# Reading a Nanobody Interface on a Winged Helix-Turn-Helix Domain

## The surface the binder covers

The target is a winged helix-turn-helix domain from an unclassified Streptomyces. The binder, a nanobody, covers a patch that mixes greasy residues with charged ones, and it reaches that patch mostly through CDR1 and CDR3. Every structure and every outcome below is computed; none has been measured at the bench.

Target sequence: MQAQMAQRMQDKREVWCLYVCIIPGRVAEWPEHYWPASHRGIPTIGQRGRVLKKLGYRRTLGAEPWDWQETEGRGGRVKLFASTEVIADA

Starting nanobody: QVQLQESGGGLVQPGGSLRLSCIASGRTSHIYFMGWFRQVPGKERTFVSGITWSSGTTYYVNSVKGRFTISRDRAKNTVYLQMNSLKPEDTAVYYCAALLPLEMEYYWGQGTQVTVSS

In silico complex, binder last:
């Protein structure tokens, strides 16, 4: 299964959110974590790993960089997101 | 925006087969998952089968395992559902779905009727 990290709007601020895509579950029920709006920079690989562990997951390739992609967001703006393969923590 | 077009539904006898197809068009570059849900009147849509777009991992509800096979053709942005050994309880409207996690949404097709009756 895949975890993703992207910015989402919360209280009129873009904040980083990490979530685990649970298929075939409801998107609203996916495990997720929001960094506070005061968090500076992009969450590090170590910070993401600690969040995954708190959510009950681990990366299948723990040391590898996450896969970053760009896509088109609202109004045609570029949006970046990161992804990694995960499994439930046994 | 993503548009989905289903085809392949129809009327078939118990034990028969049908193959559903769904073509995705529009902004398809970040589709993570495509699949099929089904709905009978008066009930909510329920998951049938799906496949992750990049890795090809398949998912099935227990009631269709061994009878239904999902596949995809990434070059054509198309997902297929081969439905074998059909039963009357498989009768429903089948909806193609595409999951775009960045948009926190499933996109849906118009639905195609599958009727299994003697």
């Amino acid at each position: 299964m895949q975890a993703q990290m992207a910015q989402r709007m919360q209280d009129k601020r873009e904040v980083w959110c990490l979530y685990v895509c649970i298929i075939p579950g409801r998107v609203a029920e996916w495990p997720e974590h929001y960094w506070p709006a005061s968090h500076r920079g992009i969450p590090t690989i170590g910070q993401r790993g600690r969040v995954l562990k708190k959510l009950g997951y681990r990366r299948t390739l723990g040391a590898e960089p996450w896969d970053w992609q760009e896509t088109e967001g609202r109004g045609g703006r570029v949006k970046l997101f990161a992804s990694t393969e995960v499994i439930a923590d046994a | 925006q993503v548009q989905l077009q289903e085809s392949g539904g129809g009327l078939v006898q118990p034990g028969g087969s049908l193959r559903l197809s769904c073509i995705a068009s529009g902004r398809t570059s970040h589709i993570y998952f495509m699949g099929w849900f089904r709905q009978v009147p008066g009930k909510e849509r329920t998951f049938v089968s799906g496949i992750t777009w990049s890795s090809g991992t398949t998912y099935y509800v227990n009631s269709v395992k061994g009878r239904f096979t999902i596949s995809r053709d990434r070059a054509k942005n198309t997902v297929y559902l081969q439905m074998n050994s059909l039963k009357p309880e498989d009768t429903a409207v089948y909806y193609c779905a595409a999951l775009l996690p960045l948009e926190m949404e499933y996109y849906w097709g118009q639905g195609t009727q599958v009727t299994v009756s003697s």

Both chains are numbered sequentially, so nanobody positions may differ from those in antibody numbering schemes.

Three areas of the target matter at the outset. The first is a hydrophobic area around I23, P24 and W30, met by the binder's Y32, F33, F47, L99 and P101. The second is a strand surface around T71 and F81, where the binder's L102 sits. The third is an acidic spot, E72, which pairs with the binder's R27. The binder's M104 also lies against R8 and V27 of the target. Each candidate below is compared with the running best, which at first is the starting design.

## CDR3 residue 102 and CDR1 residue 32

The first candidate carries the edit L102K. In the starting design, L102 of CDR3 packs against the target's T71 and F81. With L102K, binding is predicted to come out far weaker than for the running best. The model finds no dependable placement for this variant, so its contacts cannot be read. A likely reason is that lysine puts a positive charge where leucine offered F81 a greasy surface, with the target's own K79 close by. The starting design remains the running best.

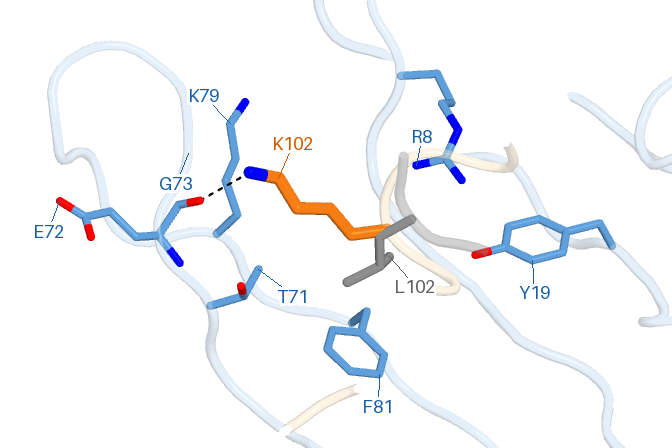
L102K beside the target's T71, K79 and F81, with the old side chain in gray, the new one in orange and the target's residues in blue. Each close-up shows one of several predicted models, with close polar atoms joined by dashes; only those that persist from model to model count as bonds in the text.

The next candidate is Y32R. Y32 of CDR1 lies against the target's Q2 and I23. The interaction made by the Y32R variant is predicted to lose a great deal of strength against the running best, which is unchanged. Again the modelled complex is too uncertain to interpret. Arginine swaps a neutral aromatic ring for a full charge, which probably suits the neighborhood of I23 poorly.

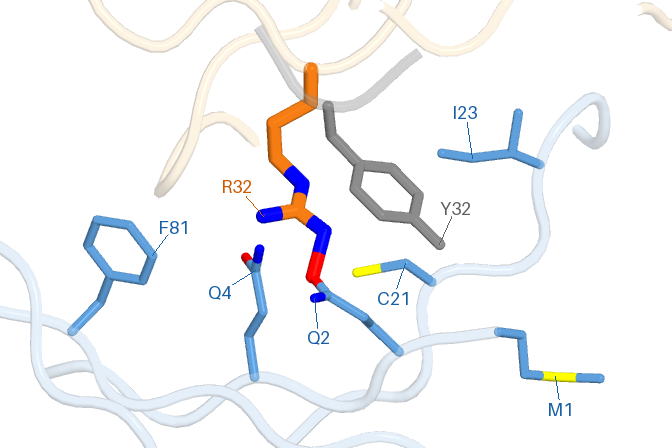
Y32R beside the target's Q2 and I23.

## CDR2 residue 52 and CDR3 residue 99

T52R moves to CDR2, where T52 makes only a slight contact with the target's I23. Annotation for T52R: predicted affinity-neutral. The starting design therefore stays in place. R52 forms a salt bridge with the target's E85, as opposite charges should, and the binder's P101 also comes to rest on Y19. These additions do not translate into a predicted gain, and the contacts do not say why.

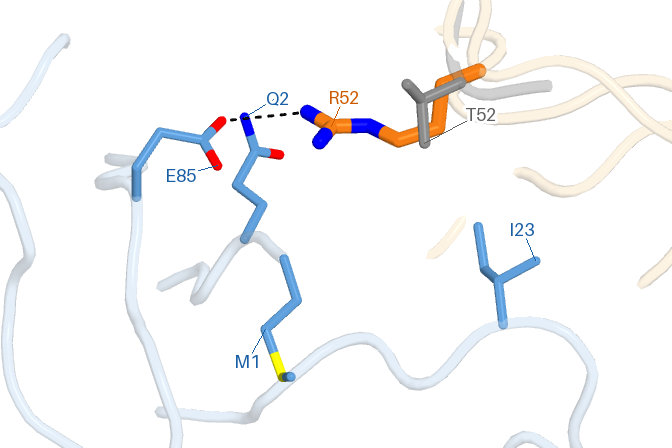
T52R beside the target's I23 and E85.

L99F tests a CDR3 residue that packs on the target's I23 and W30. If we introduce L99F, what we will see, according to the prediction, is looser binding, and the edit is not kept. No trustworthy arrangement emerges for F99. Both side chains are hydrophobic, so size is the likelier problem: the phenylalanine ring is bulkier and more rigid than leucine.

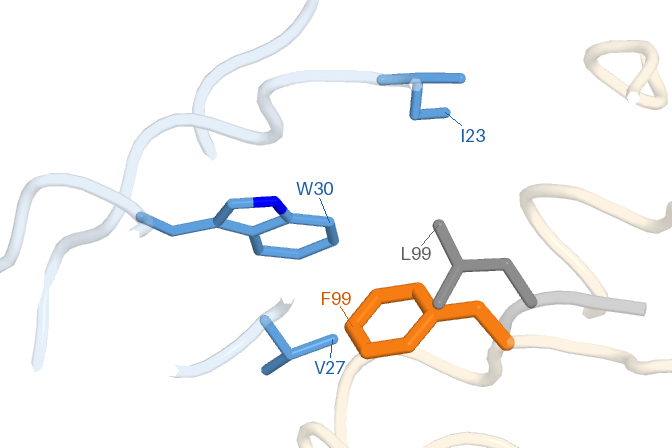
L99F beside the target's I23, V27 and W30.

L99Q changes the same leucine, with the same two partners, to a polar residue. Introduce L99Q and what you get is a predicted decline in binding, so the starting design still leads. The pose is once more unreliable. Glutamine's polar amide is probably a poor match for the hydrophobic surfaces of I23 and W30.

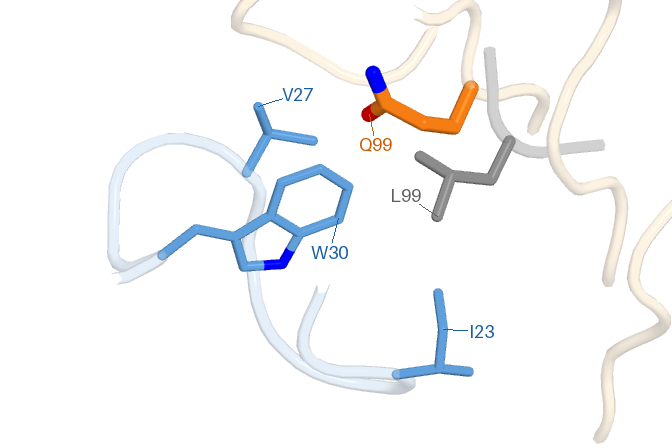
L99Q beside the target's I23, V27 and W30.

L99M keeps the position hydrophobic, replacing leucine's contacts with I23 and W30 by those of a longer, flexible chain. With L99M, binding is predicted to come out about equal to the running best, which does not change. M99 still packs on I23 and W30 and adds V27, while the side chain of the binder's Y106 hydrogen-bonds to the backbone of G25. Methionine presumably fits because it is greasy like leucine and more pliable than phenylalanine.

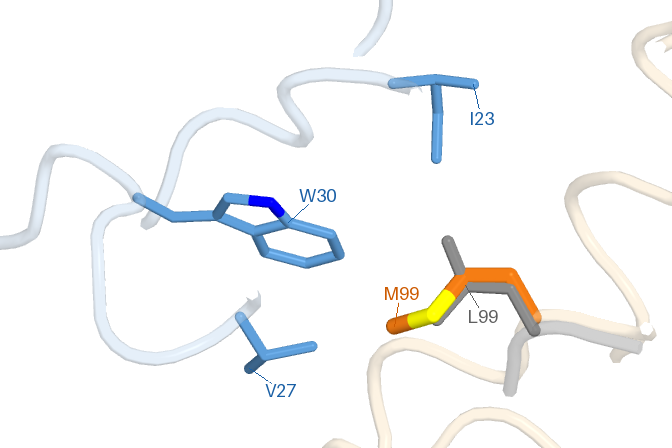
L99M beside the target's I23, V27 and W30.

T52D returns to CDR2 and the threonine that lightly touches I23. The interaction made by the T52D variant is expected to lose strength against the running best, so threonine stays. The model does not commit to a binding arrangement. Aspartate brings a negative charge, which gains nothing from I23 and, unlike the arginine tried here, could not pair with the acidic E85.

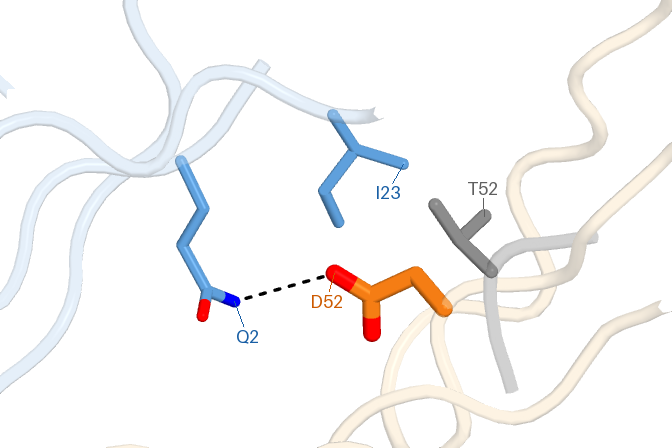
T52D beside the target's Q2 and I23.

## CDR1 residues 32 and 29, and CDR3 residue 101

Y32D places an acid where the tyrosine packs on the target's Q2 and I23. Annotation for Y32D: predicted affinity-reducing. The edit is dropped. Its contacts are too poorly defined to describe. As with arginine, a charge replaces a neutral ring beside I23, and that is the probable fault.

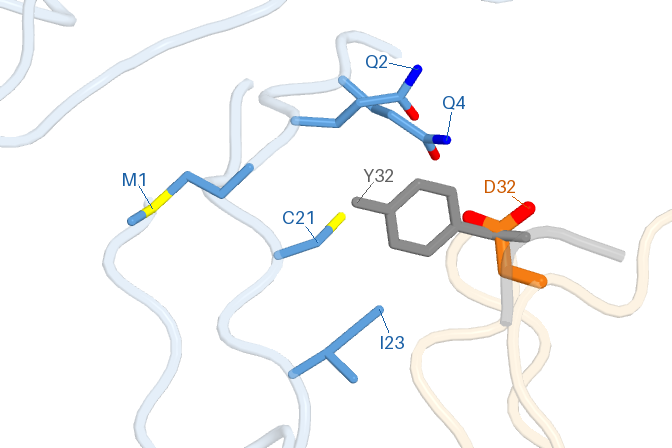
Y32D beside the target's Q2 and I23.

Y32Q also removes the ring that rests on Q2 and I23, but the replacement is polar and uncharged. If we introduce Y32Q, what we will see is, by prediction, steady binding, and the running best stands. Q32 itself makes only faint contact with Q4, C21 and I23. Elsewhere, the binder's L99 packs on V27 and Y106 hydrogen-bonds to the backbone of G25, which may help make up for the lost ring.

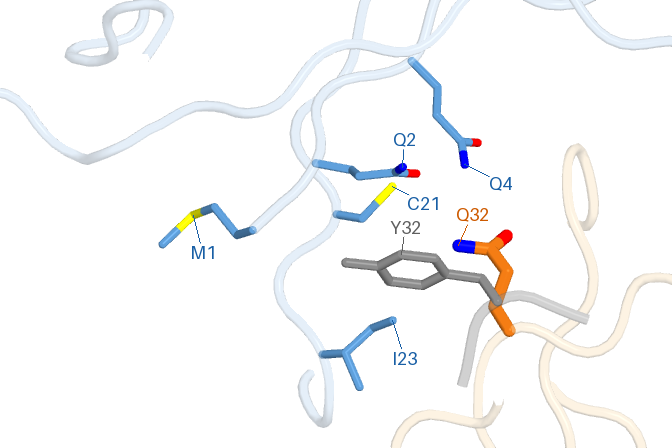
Y32Q beside the target's Q2, Q4, C21 and I23.

S29D concerns a CDR1 serine that just reaches the target's T71. Introduce S29D and what you get is no predicted shift in binding, so the starting design is retained. D29 hydrogen-bonds to T71, and the binder's P101 gains packing on Y19. The acidic side chain also lies near the target's E72, and repulsion between like charges may offset the new bond.

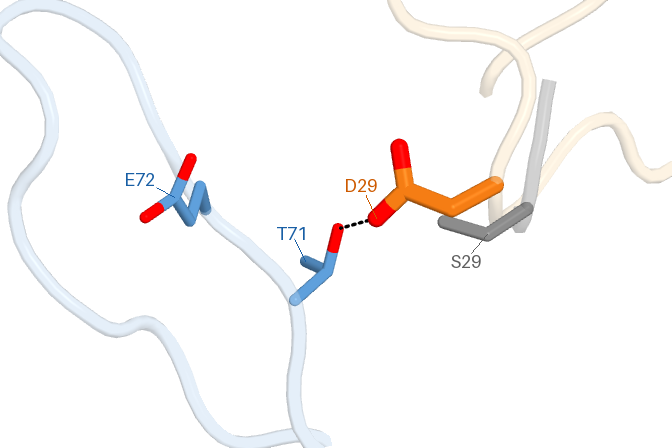
S29D beside the target's T71 and E72.

P101R alters a CDR3 proline that packs on the target's Q4, C21 and W30. With P101R, binding is predicted to come out weaker than for the running best, and the proline is kept. No firm set of contacts can be assigned. Arginine is much larger than proline and charged, so it probably cannot replace that compact, nonpolar packing.

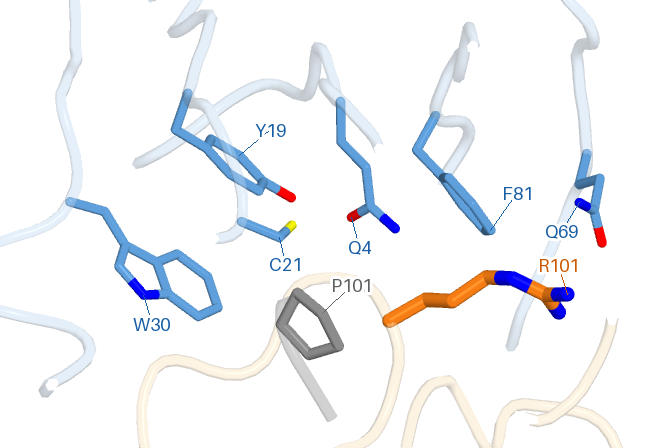
P101R laid onto the earlier design's pose, beside the target's Q4, C21 and W30.

Y32L puts a purely hydrophobic side chain in place of the tyrosine on Q2 and I23. The interaction made by the Y32L variant is predicted to lose strength against the running best, which is still the starting design. The modelled pose is not firm enough to yield contacts. Leucine could suit I23, but it has no polar group, whereas tyrosine and glutamine both do; that may be what it lacks.

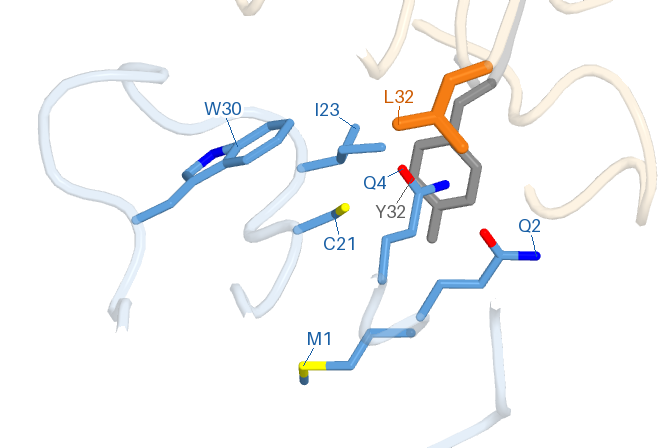
Y32L beside the target's Q2, C21 and I23.

## CDR3 from residue 100 to 103

L102Y revisits the leucine that packs on T71 and F81, this time with an aromatic replacement. Annotation for L102Y: predicted strongly affinity-enhancing. It becomes the new running best. Y102 packs on A6, T71, K79 and F81, and its backbone hydrogen-bonds to Q4 and R8. The larger aromatic side chain probably covers more of this strand surface than leucine could.

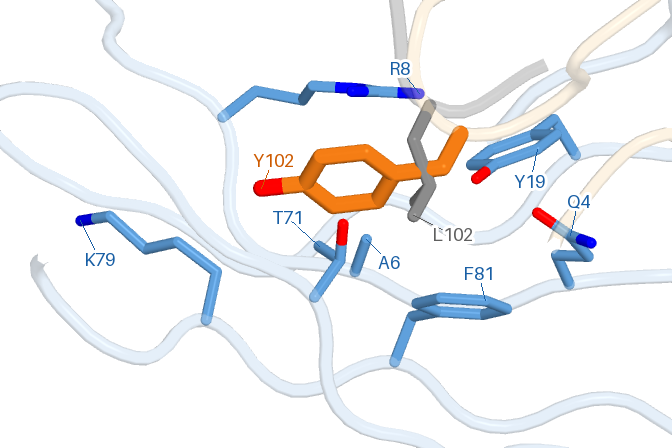
L102Y beside the target's A6, T71, K79 and F81.

E103D is made on top of L102Y. E103 has no steady contact with the target. If we introduce E103D, what we will see is predicted to be tighter binding, so L102Y/E103D is now the running best. D103 does not touch the target steadily either, but the side chain of the binder's R27 gains a hydrogen bond to the backbone of E72. Aspartate keeps the charge on a shorter side chain, and any benefit must be indirect; the contacts do not show how it arises.

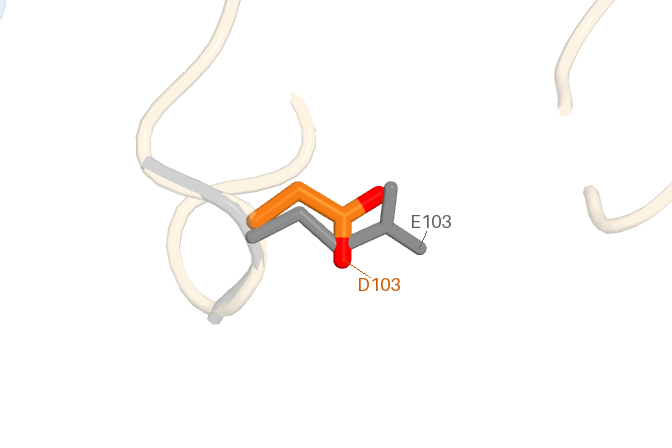
E103D in CDR3, with no target residue close enough to be drawn.

L100I is added to that pair. L100 also lacks a steady target contact. Introduce L100I and what you get is a predicted improvement in binding, and L102Y/E103D/L100I becomes the running best. I100 makes no steady contact of its own, so the contacts leave the gain unexplained. Isoleucine is branched closer to the backbone than leucine, which might influence the loop's shape.

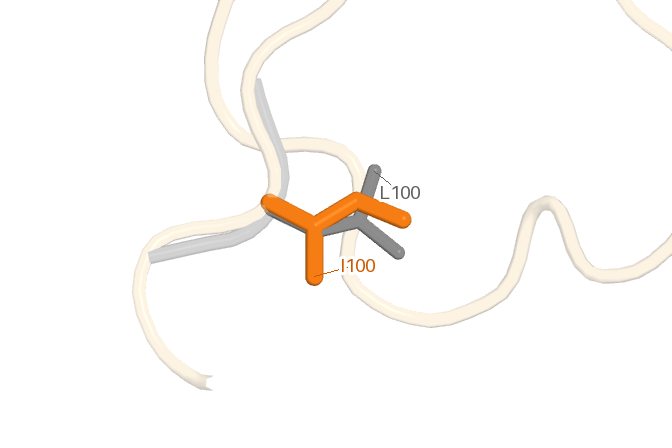
L100I in CDR3, with no target residue close enough to be drawn.

Y102L puts leucine back at 102 while keeping E103D and L100I. Y102 packs on A6, T71 and F81 here, and its backbone hydrogen-bonds to Q4 and R8. With Y102L, binding is predicted to come out far weaker than for the running best, so the tyrosine stays. L102 holds on to T71 and F81 but loses A6 and both backbone bonds, and R27 loses its bond to the backbone of E72. The smaller, non-aromatic side chain probably covers too little of the surface.

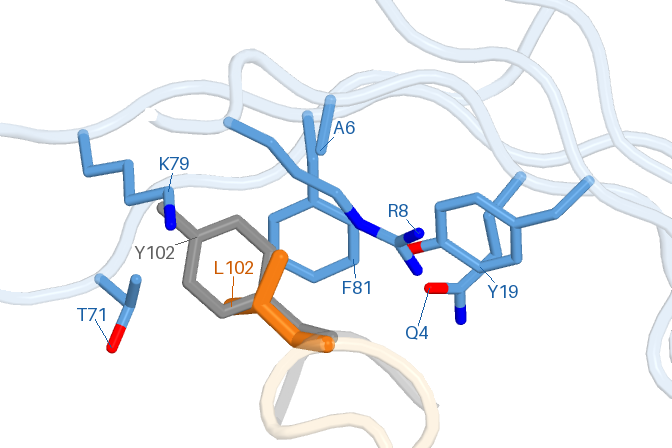
Y102L beside the target's Q4, A6, R8, T71 and F81.

## CDR2 and the far end of CDR3

T52S trims the CDR2 threonine that skims I23. The interaction made by the T52S variant is predicted to keep the strength of the running best, which is not replaced. S52 touches I23 just as lightly, and the binder's F33 picks up packing on P24. Serine is smaller but retains the hydroxyl, a modest change at a modest contact.

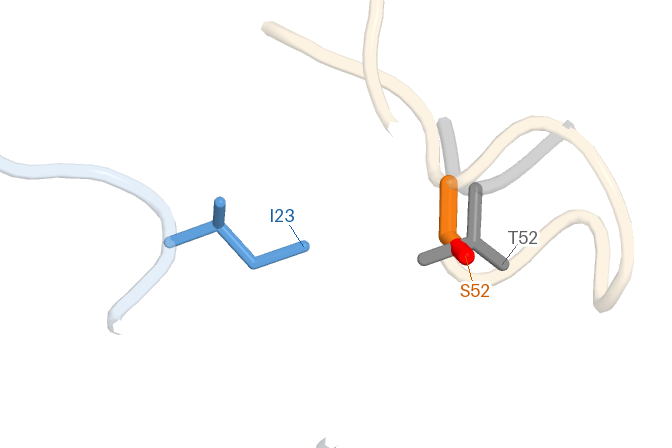
T52S beside the target's I23.

Y106F removes only a hydroxyl. Y106 of CDR3 packs on the target's V27, and its side chain hydrogen-bonds to the backbone of G25. Annotation for Y106F: predicted affinity-reducing. The tyrosine is kept. F106 still packs on V27, but the bond to G25 is gone, as phenylalanine has no hydroxyl to make it. The binder's H30 also loses a hydrogen bond to Q69, so the decline may not come from G25 alone.

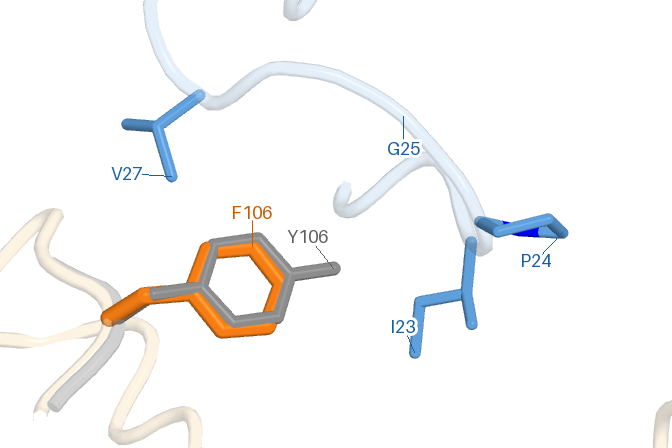
Y106F beside the target's G25 and V27.

T57S alters a CDR2 threonine with no steady target contact. If we introduce T57S, what we will see is predicted to be steady binding, and the running best holds. S57 makes no steady contact either, which fits the absence of an effect.

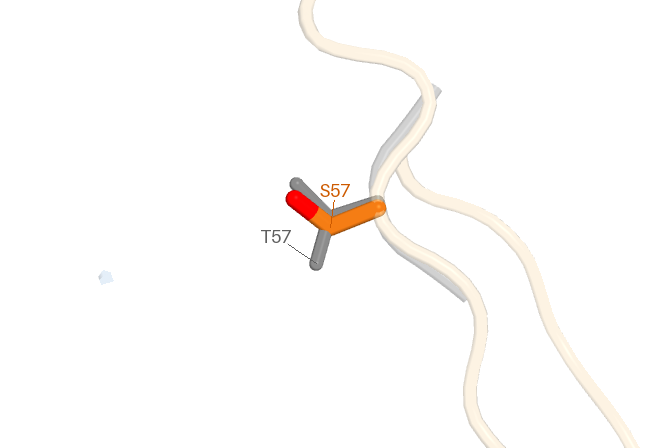
T57S in CDR2, with no target residue close enough to be drawn.

The overall best is therefore the starting design with L102Y/E103D/L100I, predicted to bind far more strongly than the start.

Final design: QVQLQESGGGLVQPGGSLRLSCIASGRTSHIYFMGWFRQVPGKERTFVSGITWSSGTTYYVNSVKGRFTISRDRAKNTVYLQMNSLKPEDTAVYYCAALIPYDMEYYWGQGTQVTVSS

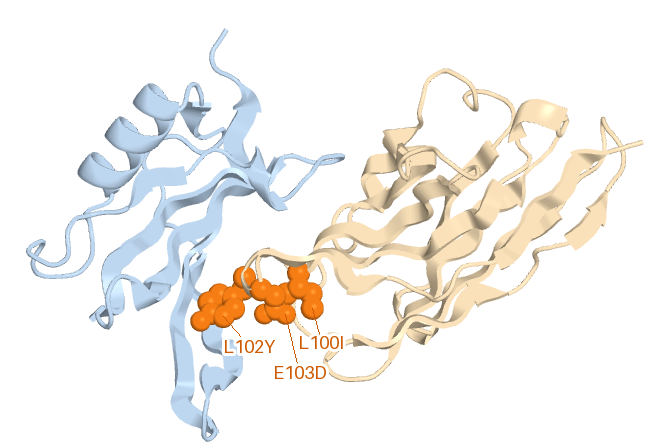
The whole final complex, with the target in pale blue, the binder in pale orange and the side chains that differ from the start as orange spheres.

## What this target wants from a binder

The predictions favor a broad aromatic side chain at binder position 102, over A6, T71 and F81. Leucine is much weaker there, and lysine fails badly. Position 99 favors a flexible hydrophobic residue, leucine or methionine, against W30 and its neighbors; phenylalanine and glutamine both cost strength.

Position 32 accepts tyrosine or glutamine but not arginine, aspartate or leucine, which suggests a neutral side chain with some polar character. At 101, proline is favored over arginine, the only alternative tried. At 106, tyrosine's hydroxyl appears useful beside G25, though another contact vanished along with it.

Positions 29, 52 and 57 offer little: several changes there are neutral, and aspartate at 52 is harmful. E103D and L100I are each predicted to help without touching the target, so residues behind the contact surface deserve testing even when the reason stays unclear. The salt bridge from R27 to E72 persists in the final model, but no edit tested it, so its importance remains an assumption.